# Fitting a nanobody to a greasy, charged face of an FHA domain

The site on this FHA domain-containing protein from Comamonas posed a mixed chemical problem. Valine, isoleucine and phenylalanine side chains, which are favorable to bury, lay among lysines and arginines, which are costly to take out of water without a polar partner.

Target sequence: MAKDILVKDKKRLSLHTWSVEEGFSTIGRDPGSRFMLDHPSVSRSHGAFFLRERAGVLTIEDHGSTNGTLVNGVPVKRKILFAGDVVQIGDFQLYILQGSAAQGQPGPALGSGRA

Starting nanobody (VHH): EVQLVESGGGLVQPGGSLRLSCAASGVTYEIVEAGWFRQAPGKGREFVATHDDNFGIVRTNYADSVKGRFTISRDNAGNSVYLQMNSLRAEDTAVYYCLFDPFDPNVPPEDYMYWGQGTQVTVSS

Folding the sequences together gives this model.
């Protein structure tokens, strides 16, 4: 399953939609990114979404980008995203749309095995 | 290994209060976000409250259904998260799960989040 994100380019006022799928999806200016944003305000390896559909959780994380990643105007290292949140990456605004993200199963609490 | 222990659930009358606690052990990395989700019978798991601390900027988020009644907080060390639940209603009846994101670079992407086993909250007259 996927989570829909409305992408707005501030300069061009253009709109299009990304569909984030289960797992890790890279964001950046690099052509190899899963979600490419071809603009100098975006780092080559800017960040990523992580979607765990089973838990109904979508996160955004920043990979040490030059301009940072903001969620509702606040810089983040990583943040759980909810419908209505706005992620800013460079000159782009990413609007998190309604989806099935809040529905999942209880999962085990697992770590790396360290005490 | 990271382990989470929830406590503080129970049976309470409408209008009553409960305080949930979730203590993490085995955490060696900064916890960037912690929160509470809940799951009522026959429903999917839903967001209740989150607390994040990114670059020293603390913020909280609440589901609309609990705003003004529930308060999330963390201790100074960040190893425990709390949910103060006031003015409880029958619709708050659910299993409550705590969630921790320790920002551990060694954890595979599918295990980024740590969940507790859940604590039952029942609001019944």
């Amino acid at each position: 399953m996927a989570k829909d994100i409305l992408v707005k380019d501030k300069k061009r006022l253009s709109l299009h939609t990304w569909s984030v799928e289960e797992g890790f999806s890279t964001i950046g200016r690099d052509p190899g990114s899963r979600f490419m944003l071809d603009h100098p305000s975006v780092s080559r390896s800017h960040g990523a979404f992580f979607l765990r559909e089973r838990a109904g959780v979508l996160t955004i994380e920043d990979h040490g980008s030059t301009n940072g990643t903001l969620v509702n105007g606040v810089p983040v290292k990583r943040k759980i995203l909810f419908a209505g949140d706005v992620v800013q990456i460079g000159d782009f605004q990413l609007y998190i749309l309604q989806g099935s993200a809040a529905q999942g199963q209880p999962g085990p609490a697992l770590g790396s095995g360290r005490a | 290994e990271v382990q989470l222990v929830e406590s503080g659930g129970g049976l309470v009358q409408p209008g009553g209060s409960l305080r949930l606690s979730c203590a993490a052990s085995g955490v060696t990395y900064e916890i960037v976000e912690a929160g509470w989700f809940r799951q009522a019978p026959g429903k999917g798991r839903e967001f209740v409250a989150t607390h994040d601390d990114n670059f020293g900027i603390v913020r909280t988020n609440y589901a609309d259904s609990v705003k003004g009644r529930f308060t999330i907080s963390r201790d100074n060390a960040g190893n425990s998260v709390y949910l103060q639940m006031n003015s409880l209603r029958a619709e708050d009846t659910a299993v409550y799960y705590c969630l921790f994101d320790p920002f551990d670079p060694n954890v595979p992407p599918e295990d980024y989040m740590y969940w507790g086993q859940g604590t039952q909250v029942t609001v019944s007259s």

All structures and binding effects here were computed rather than measured, and they may be mistaken. Residues are numbered sequentially along each chain, with no antibody numbering scheme.

In the starting model, the nanobody's CDR1 and CDR2 loops mainly met the target's stretch from Val74 to Ile80, while CDR3 reached across to the target's Phe50, Arg52 and Val57. Each mutant carried one or two swaps in the binder and was compared with the reference, meaning the best design so far.

## CDR3 and its neighbors around the target's Arg78 and Ile80

The predicted verdict on Pro102 to Thr was improved binding. Neither residue made a steady contact with the target, so direct contacts did not explain the gain. The binder did shift its position, perhaps because removing proline's ring freed the CDR3 backbone. This mutant became the reference.

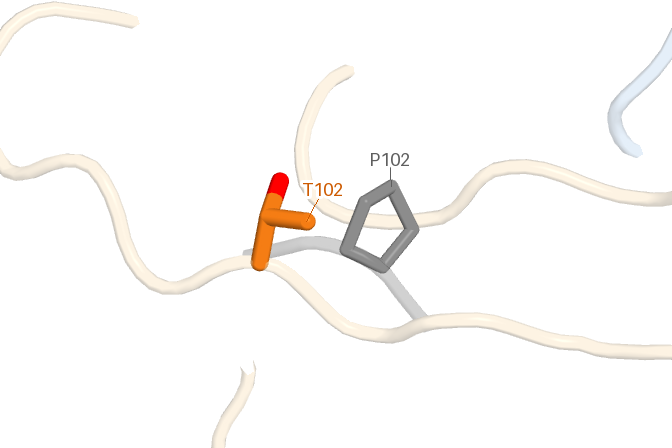
Pro102 to Thr, with the old side chain gray and the new one orange; target residues are blue in close-ups, though none is near enough to appear here. The close-ups each come from a single predicted structure, whose polar contacts are dashed; some don't hold up in repeat predictions, and the text doesn't count them.

Against that reference, Leu99 to Tyr with Tyr112 to Asn was predicted to leave a poorer binder. Tyr99 rested against the target's Ile80, which leucine had only grazed, and Asn112 still lay against the target's Arg78. The contacts offered no clear reason for the loss, and neither swap was kept.

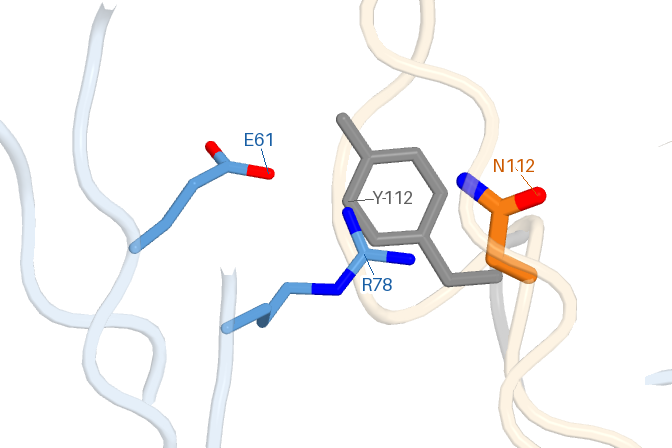
Tyr112 to Asn, beside the target's Glu61 and Arg78.

When Glu33 to Ile and Asp101 to Glu were introduced, the computed result was a severe impairment, with no reliable bound arrangement. The binder's Glu33 had formed a salt bridge with the target's Lys79 and a hydrogen bond to the backbone of its Ile80, while the binder's Asp101 had paired with the target's Arg78. Isoleucine can make neither polar bond, and the longer glutamate moves a charge, so either swap could have contributed.

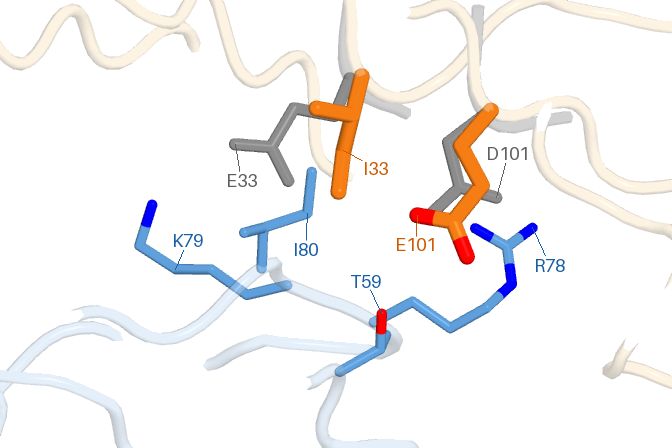
Glu33 to Ile and Asp101 to Glu, with the target's Thr59, Arg78, Lys79 and Ile80.

In the mutant combining Ile57 to Arg with Leu99 to Gly, the modelled hold on the target was far weaker, and the binder could not be placed with confidence. Ile57 had covered the target's Val74, and Leu99 had brushed its Ile80. A charge beside valine and the removal of a greasy side chain were both plausible costs, but they were not tested apart.

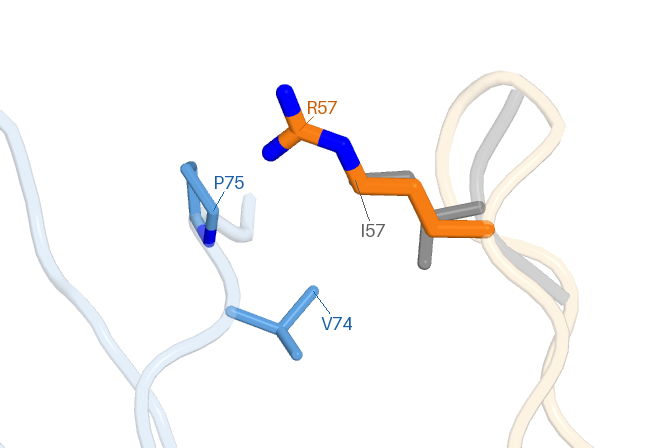
Ile57 to Arg, near the target's Val74 and Pro75.

## Polar contacts in the three binding loops

For the Arg59 to Val mutant, the predicted strength of binding shrank. This CDR2 arginine had hydrogen-bonded to the target's backbone at Val71 and lain along its Val74 and Lys79. Valine kept only the Val74 contact. A new salt bridge between the binder's Asp52 and the target's Lys79 apparently did not make up for arginine's reach and hydrogen bond.

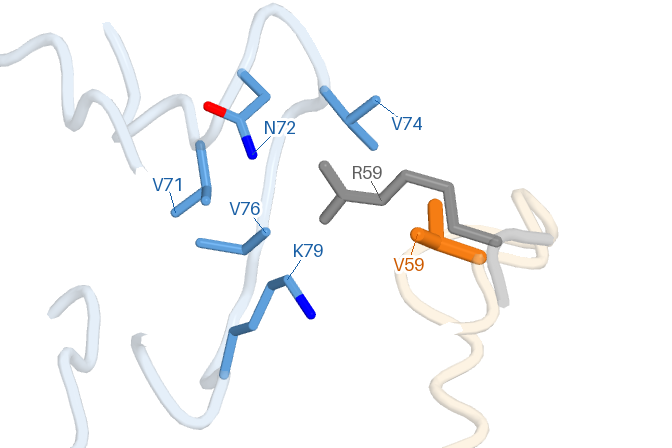
Arg59 to Val, with the target's Val71, Val74 and Lys79 among the surrounding residues.

Versus the reference, Asp101 to Ser with Glu110 to Trp was expected to bind worse. Serine gave up the salt bridge to the target's Arg78. Glu110 had leaned on the target's Phe50 and made a backbone hydrogen bond with its Arg52, whereas tryptophan merely skimmed the target's Phe24 and Arg52. Both CDR3 positions lost interactions, so neither could be singled out.

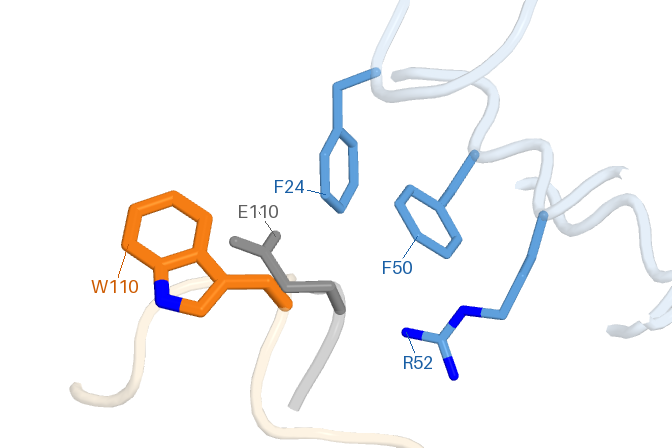
Glu110 to Trp, facing the target's Phe24, Phe50 and Arg52.

The computed verdict on Glu30 to Asp with Asn54 to Asp was much worse binding. In CDR1, the shorter Asp30 lost the salt bridge to the target's Lys77. In CDR2, Asp54 retained hydrogen bonding to the backbone of the target's Lys77 and Arg78, but the binder shifted and CDR3 lost packing against the target's Phe50 and Arg78. Lost reach at position 30, a new charge against the target's backbone, or both may have been responsible.

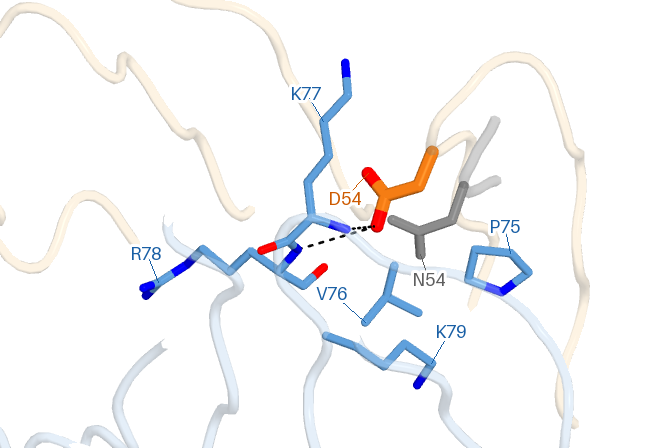
Asn54 to Asp, alongside the target's stretch from Pro75 to Lys79.

## CDR2 on the target's loop

Asn54 to Met with Arg59 to Tyr was predicted to make a far poorer binder than the reference, and no trustworthy complex emerged. Both original residues had hydrogen-bonded to the target's backbone. Methionine lacks asparagine's amide and tyrosine lacks arginine's flexible reach, so the pair may have stripped CDR2 of its polar anchors.

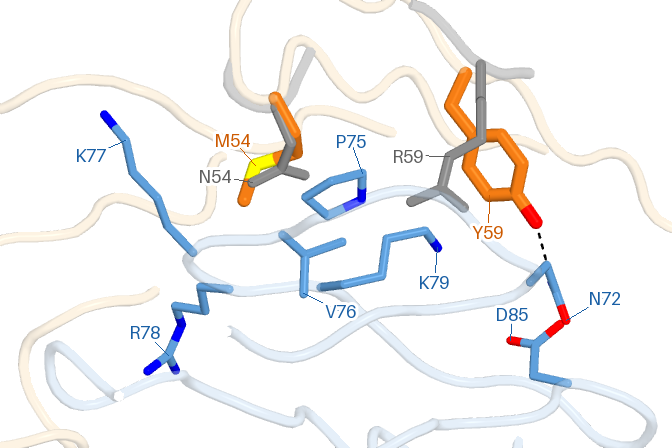
Asn54 to Met and Arg59 to Tyr, with the target's Asn72, Pro75 to Lys79, and Asp85.

With Phe55 to Ser introduced, the prediction was impaired binding. The phenyl ring had spread over the target's Pro75, Val76 and Lys77, while serine found no lasting contact. A small polar group presumably left that nonpolar surface uncovered.

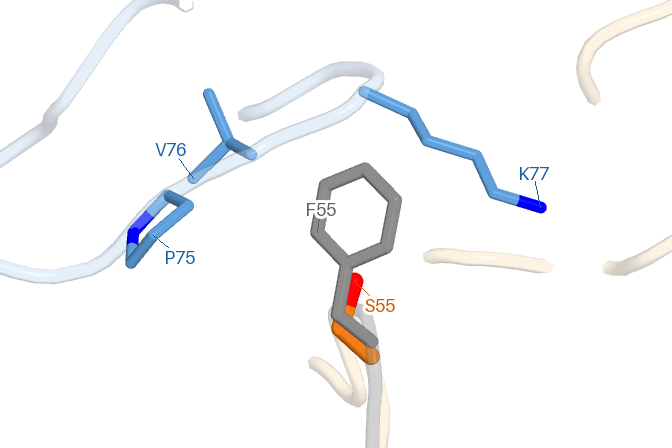
Phe55 to Ser, over the target's Pro75, Val76 and Lys77.

## CDR3 across the target's strands

In the mutant carrying Pro109 to Phe and Tyr112 to Leu, the binder's predicted hold was stronger. Proline had sat against the target's Phe24 and Phe50; with the binder repositioned, phenylalanine reached the target's Phe24, Thr26 and His63. Leu112 gave up tyrosine's contact with the target's Arg78 and only brushed its Arg52.

Elsewhere, the binder's Leu99 settled onto the target's Ile80, and its Phe103 onto the target's Glu61 and Lys77. An aromatic ring among aromatic neighbors was an appealing explanation, but the smaller residue at 112 could also have allowed the new fit. Both swaps joined Thr102 in the reference.

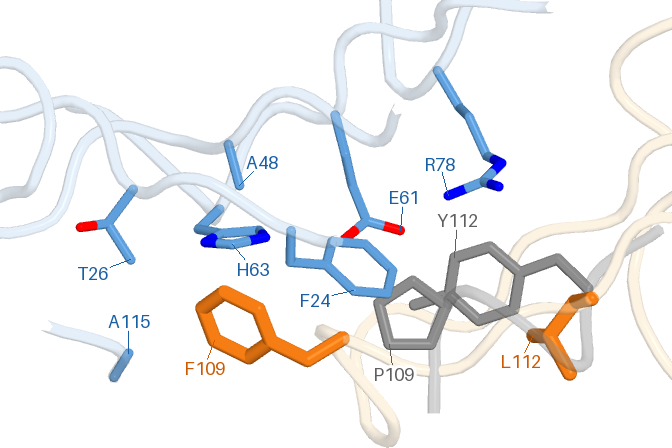
Pro109 to Phe and Tyr112 to Leu, with target residues including Phe24, Thr26, Glu61, His63 and Arg78.

For Leu99 to Ile with Phe109 to Ile, the computed binding strength fell. Ile99 made only glancing contact with the target's Ile80. Ile109 stayed on the target's Phe24 but traded its Thr26 and His63 for Phe50, Glu61 and Arg78, and the binder's Pro108 also left that histidine. Both swaps preserved hydrophobic character, which suggested that shape mattered at one or both positions.

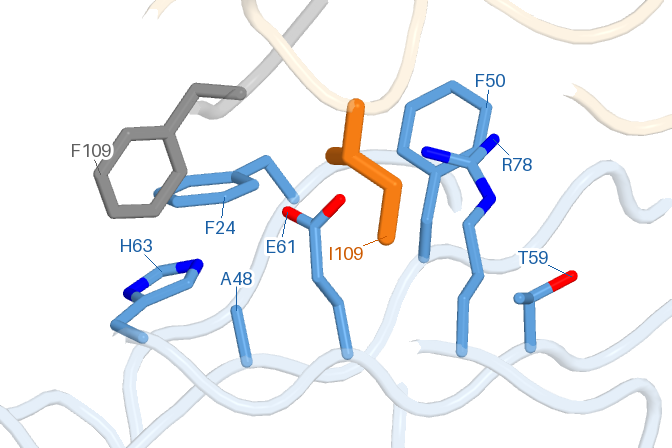
Phe109 to Ile, among the target's Phe24, Phe50, Glu61, His63 and Arg78.

Compared with the reference, Met113 to Tyr bound far worse in the model. Methionine had nestled among the target's Arg52, Val57 and Ile80. Tyrosine kept the latter two and added a hydrogen bond to the target's Thr59, but the binder moved, and its Pro108 and Phe109 came away from the target's His63. The local gain seemed to cost the wider fit.

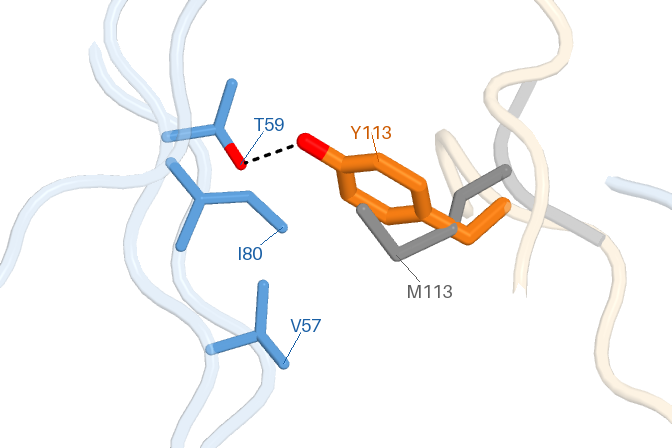
Met113 to Tyr, with the old binder laid onto the new pose, beside the target's Val57, Thr59 and Ile80.

For Met113 to Trp, the predicted verdict was a large loss of binding. Tryptophan met the target's Phe50, Val57 and Thr59 but not its Arg52 or Ile80, and as the binder shifted, its Leu99 also left that isoleucine. Together, the two aromatic swaps suggested that this spot suited a slim, flexible chain better than a rigid ring.

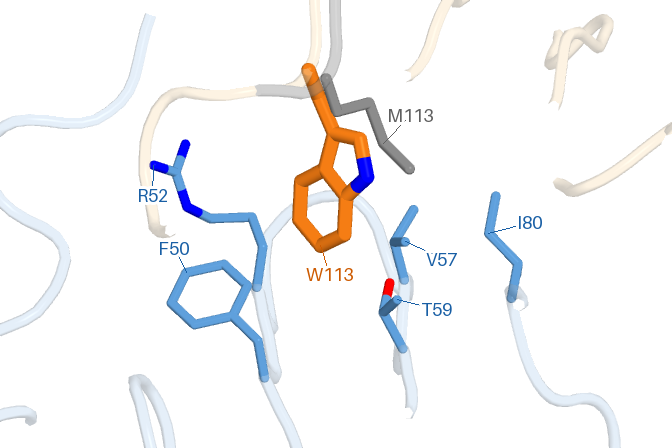
Met113 to Trp, surrounded by the target's Phe50, Arg52, Val57, Thr59 and Ile80.

## Around the target's Pro75 and Arg52

Against the reference, Phe55 to Leu was expected to give a weaker binder. Leucine still touched the target's Pro75 and Lys77 but missed its Val76. Being greasy was apparently not enough to replace the broad face of a ring.

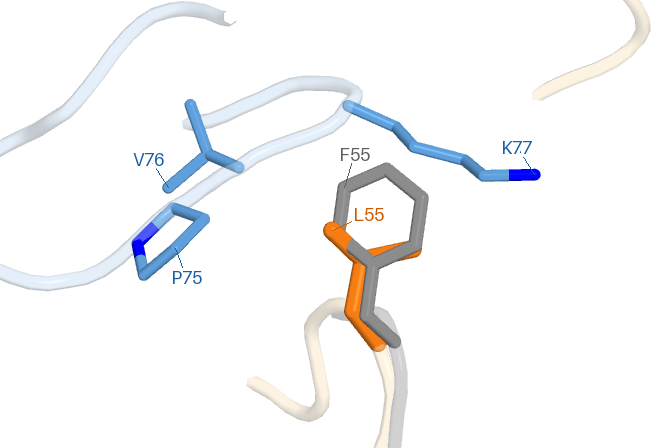
Phe55 to Leu, against the target's Pro75, Val76 and Lys77.

Once Asp111 to Asn was introduced, modelled binding was impaired. In the reference, this CDR3 aspartate lay against the target's Phe50 and formed a salt bridge with its Arg52. Asparagine held neither contact, and the binder shifted. Because the two side chains are nearly the same size, the missing charge was the likely cause.

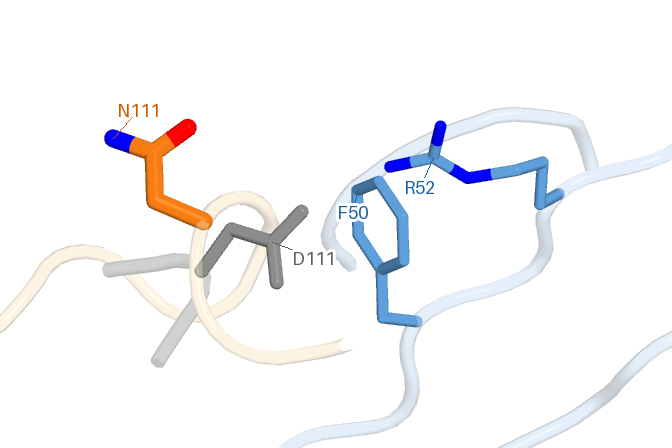
Asp111 to Asn, next to the target's Phe50 and Arg52.

## CDR1 and CDR2 around the target's lysines

In the mutant pairing Val32 to Tyr with Phe55 to Ile, the computed grip on the target was much weaker. Tyr32 kept valine's contact with the target's Arg78 and added its Lys77, while Ile55 retained only the target's Pro75. The binder moved, and its Glu30 lost the salt bridge to the target's Lys77. This mutant alone could not separate the two swaps.

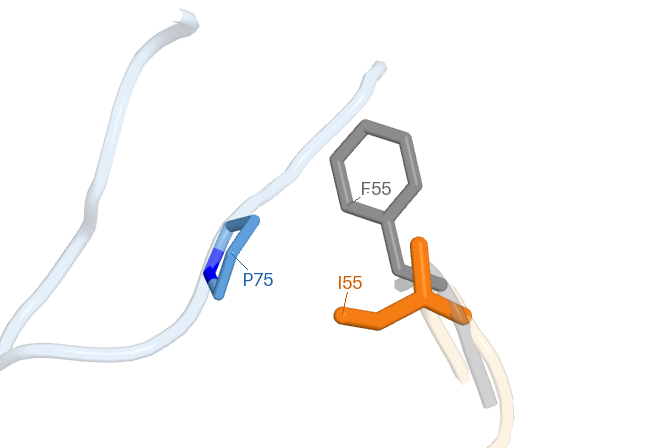
Phe55 to Ile near the target's Pro75, with the old binder laid onto the new pose.

For Glu30 to Arg, predicted binding strength dropped sharply. The salt bridge to the target's Lys77 disappeared, arginine found no stable partner, and the binder shifted, disturbing contacts as far away as CDR3. Replacing an attraction with a like charge was the probable reason.

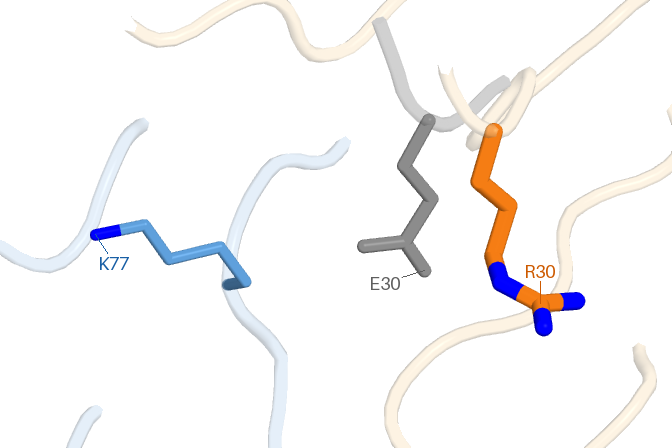
Glu30 to Arg, opposite the target's Lys77.

Versus the reference, Glu33 to Trp was predicted to bind far worse, leaving no dependable model of the complex. Tryptophan could not reproduce glutamate's salt bridge to the target's Lys79, and its bulk probably did not suit the spot where glutamate had bonded to the backbone of the target's Ile80. Unlike the earlier isoleucine swap, this one isolated position 33.

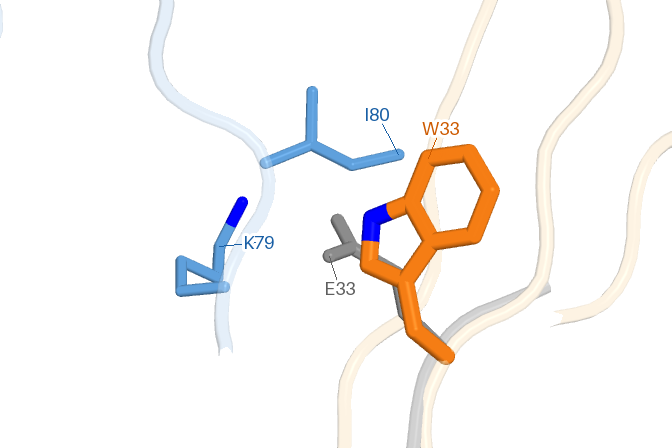
Glu33 to Trp, with the mutant laid onto the earlier design's pose, beside the target's Lys79 and Ile80.

The modelled verdict on Phe55 to Ile alone was much worse binding. Isoleucine kept the target's Pro75 but lost its Val76 and Lys77, and the binder's Pro108 and Phe109 slid off the target's His63 as the complex rearranged. A large loss therefore did not require Tyr32. Leucine had cost less, hinting that branching close to the backbone was an added burden here.

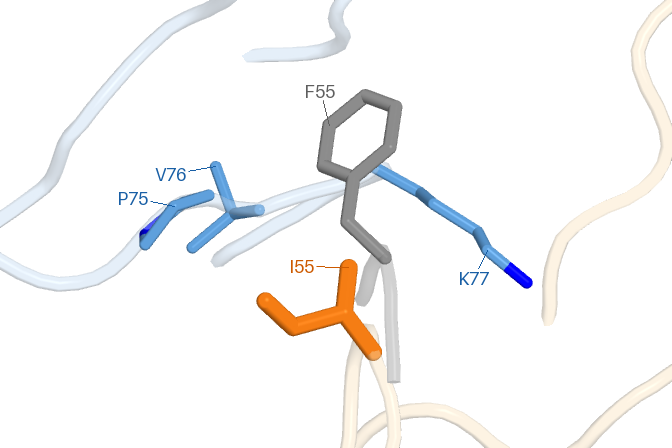
Phe55 to Ile, with the target's Pro75, Val76 and Lys77.

## The whole interface

The best design carried Pro102 to Thr, Pro109 to Phe and Tyr112 to Leu, all in CDR3, and was predicted to bind far better than the starting nanobody. Its interface was modelled with confidence, and in it the binder's Thr102 made a backbone hydrogen bond with the target's Arg78.

Final sequence: EVQLVESGGGLVQPGGSLRLSCAASGVTYEIVEAGWFRQAPGKGREFVATHDDNFGIVRTNYADSVKGRFTISRDNAGNSVYLQMNSLRAEDTAVYYCLFDTFDPNVPFEDLMYWGQGTQVTVSS

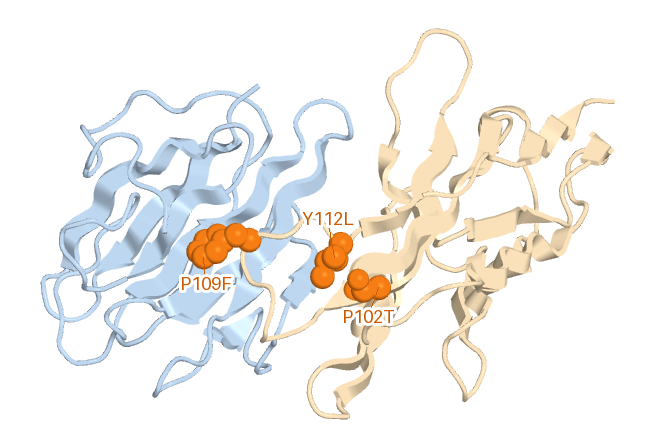
The final complex, with the target pale blue, the binder pale orange and the side chains that differ from the start as orange spheres.

The predictions favored a binder that answered the target's positive charges with acids: Glu30 for Lys77, Glu33 for Lys79, Asp101 for Arg78 and Asp111 for Arg52. Single swaps supported positions 30, 33 and 111, whereas 101 was changed only in pairs. They also favored keeping hydrogen bonds to the target's backbone from the binder's Arg59 and, on less direct evidence, Asn54.

For the nonpolar patches, the predictions preferred a flat aromatic ring at binder position 55, flexible methionine at 113, and phenylalanine at 109 together with leucine at 112, in a loop with threonine rather than proline at 102. They argued against removing or reversing the paired charges, putting a small or aliphatic residue at 55, and crowding 113 with a bulky ring, even one that added a hydrogen bond.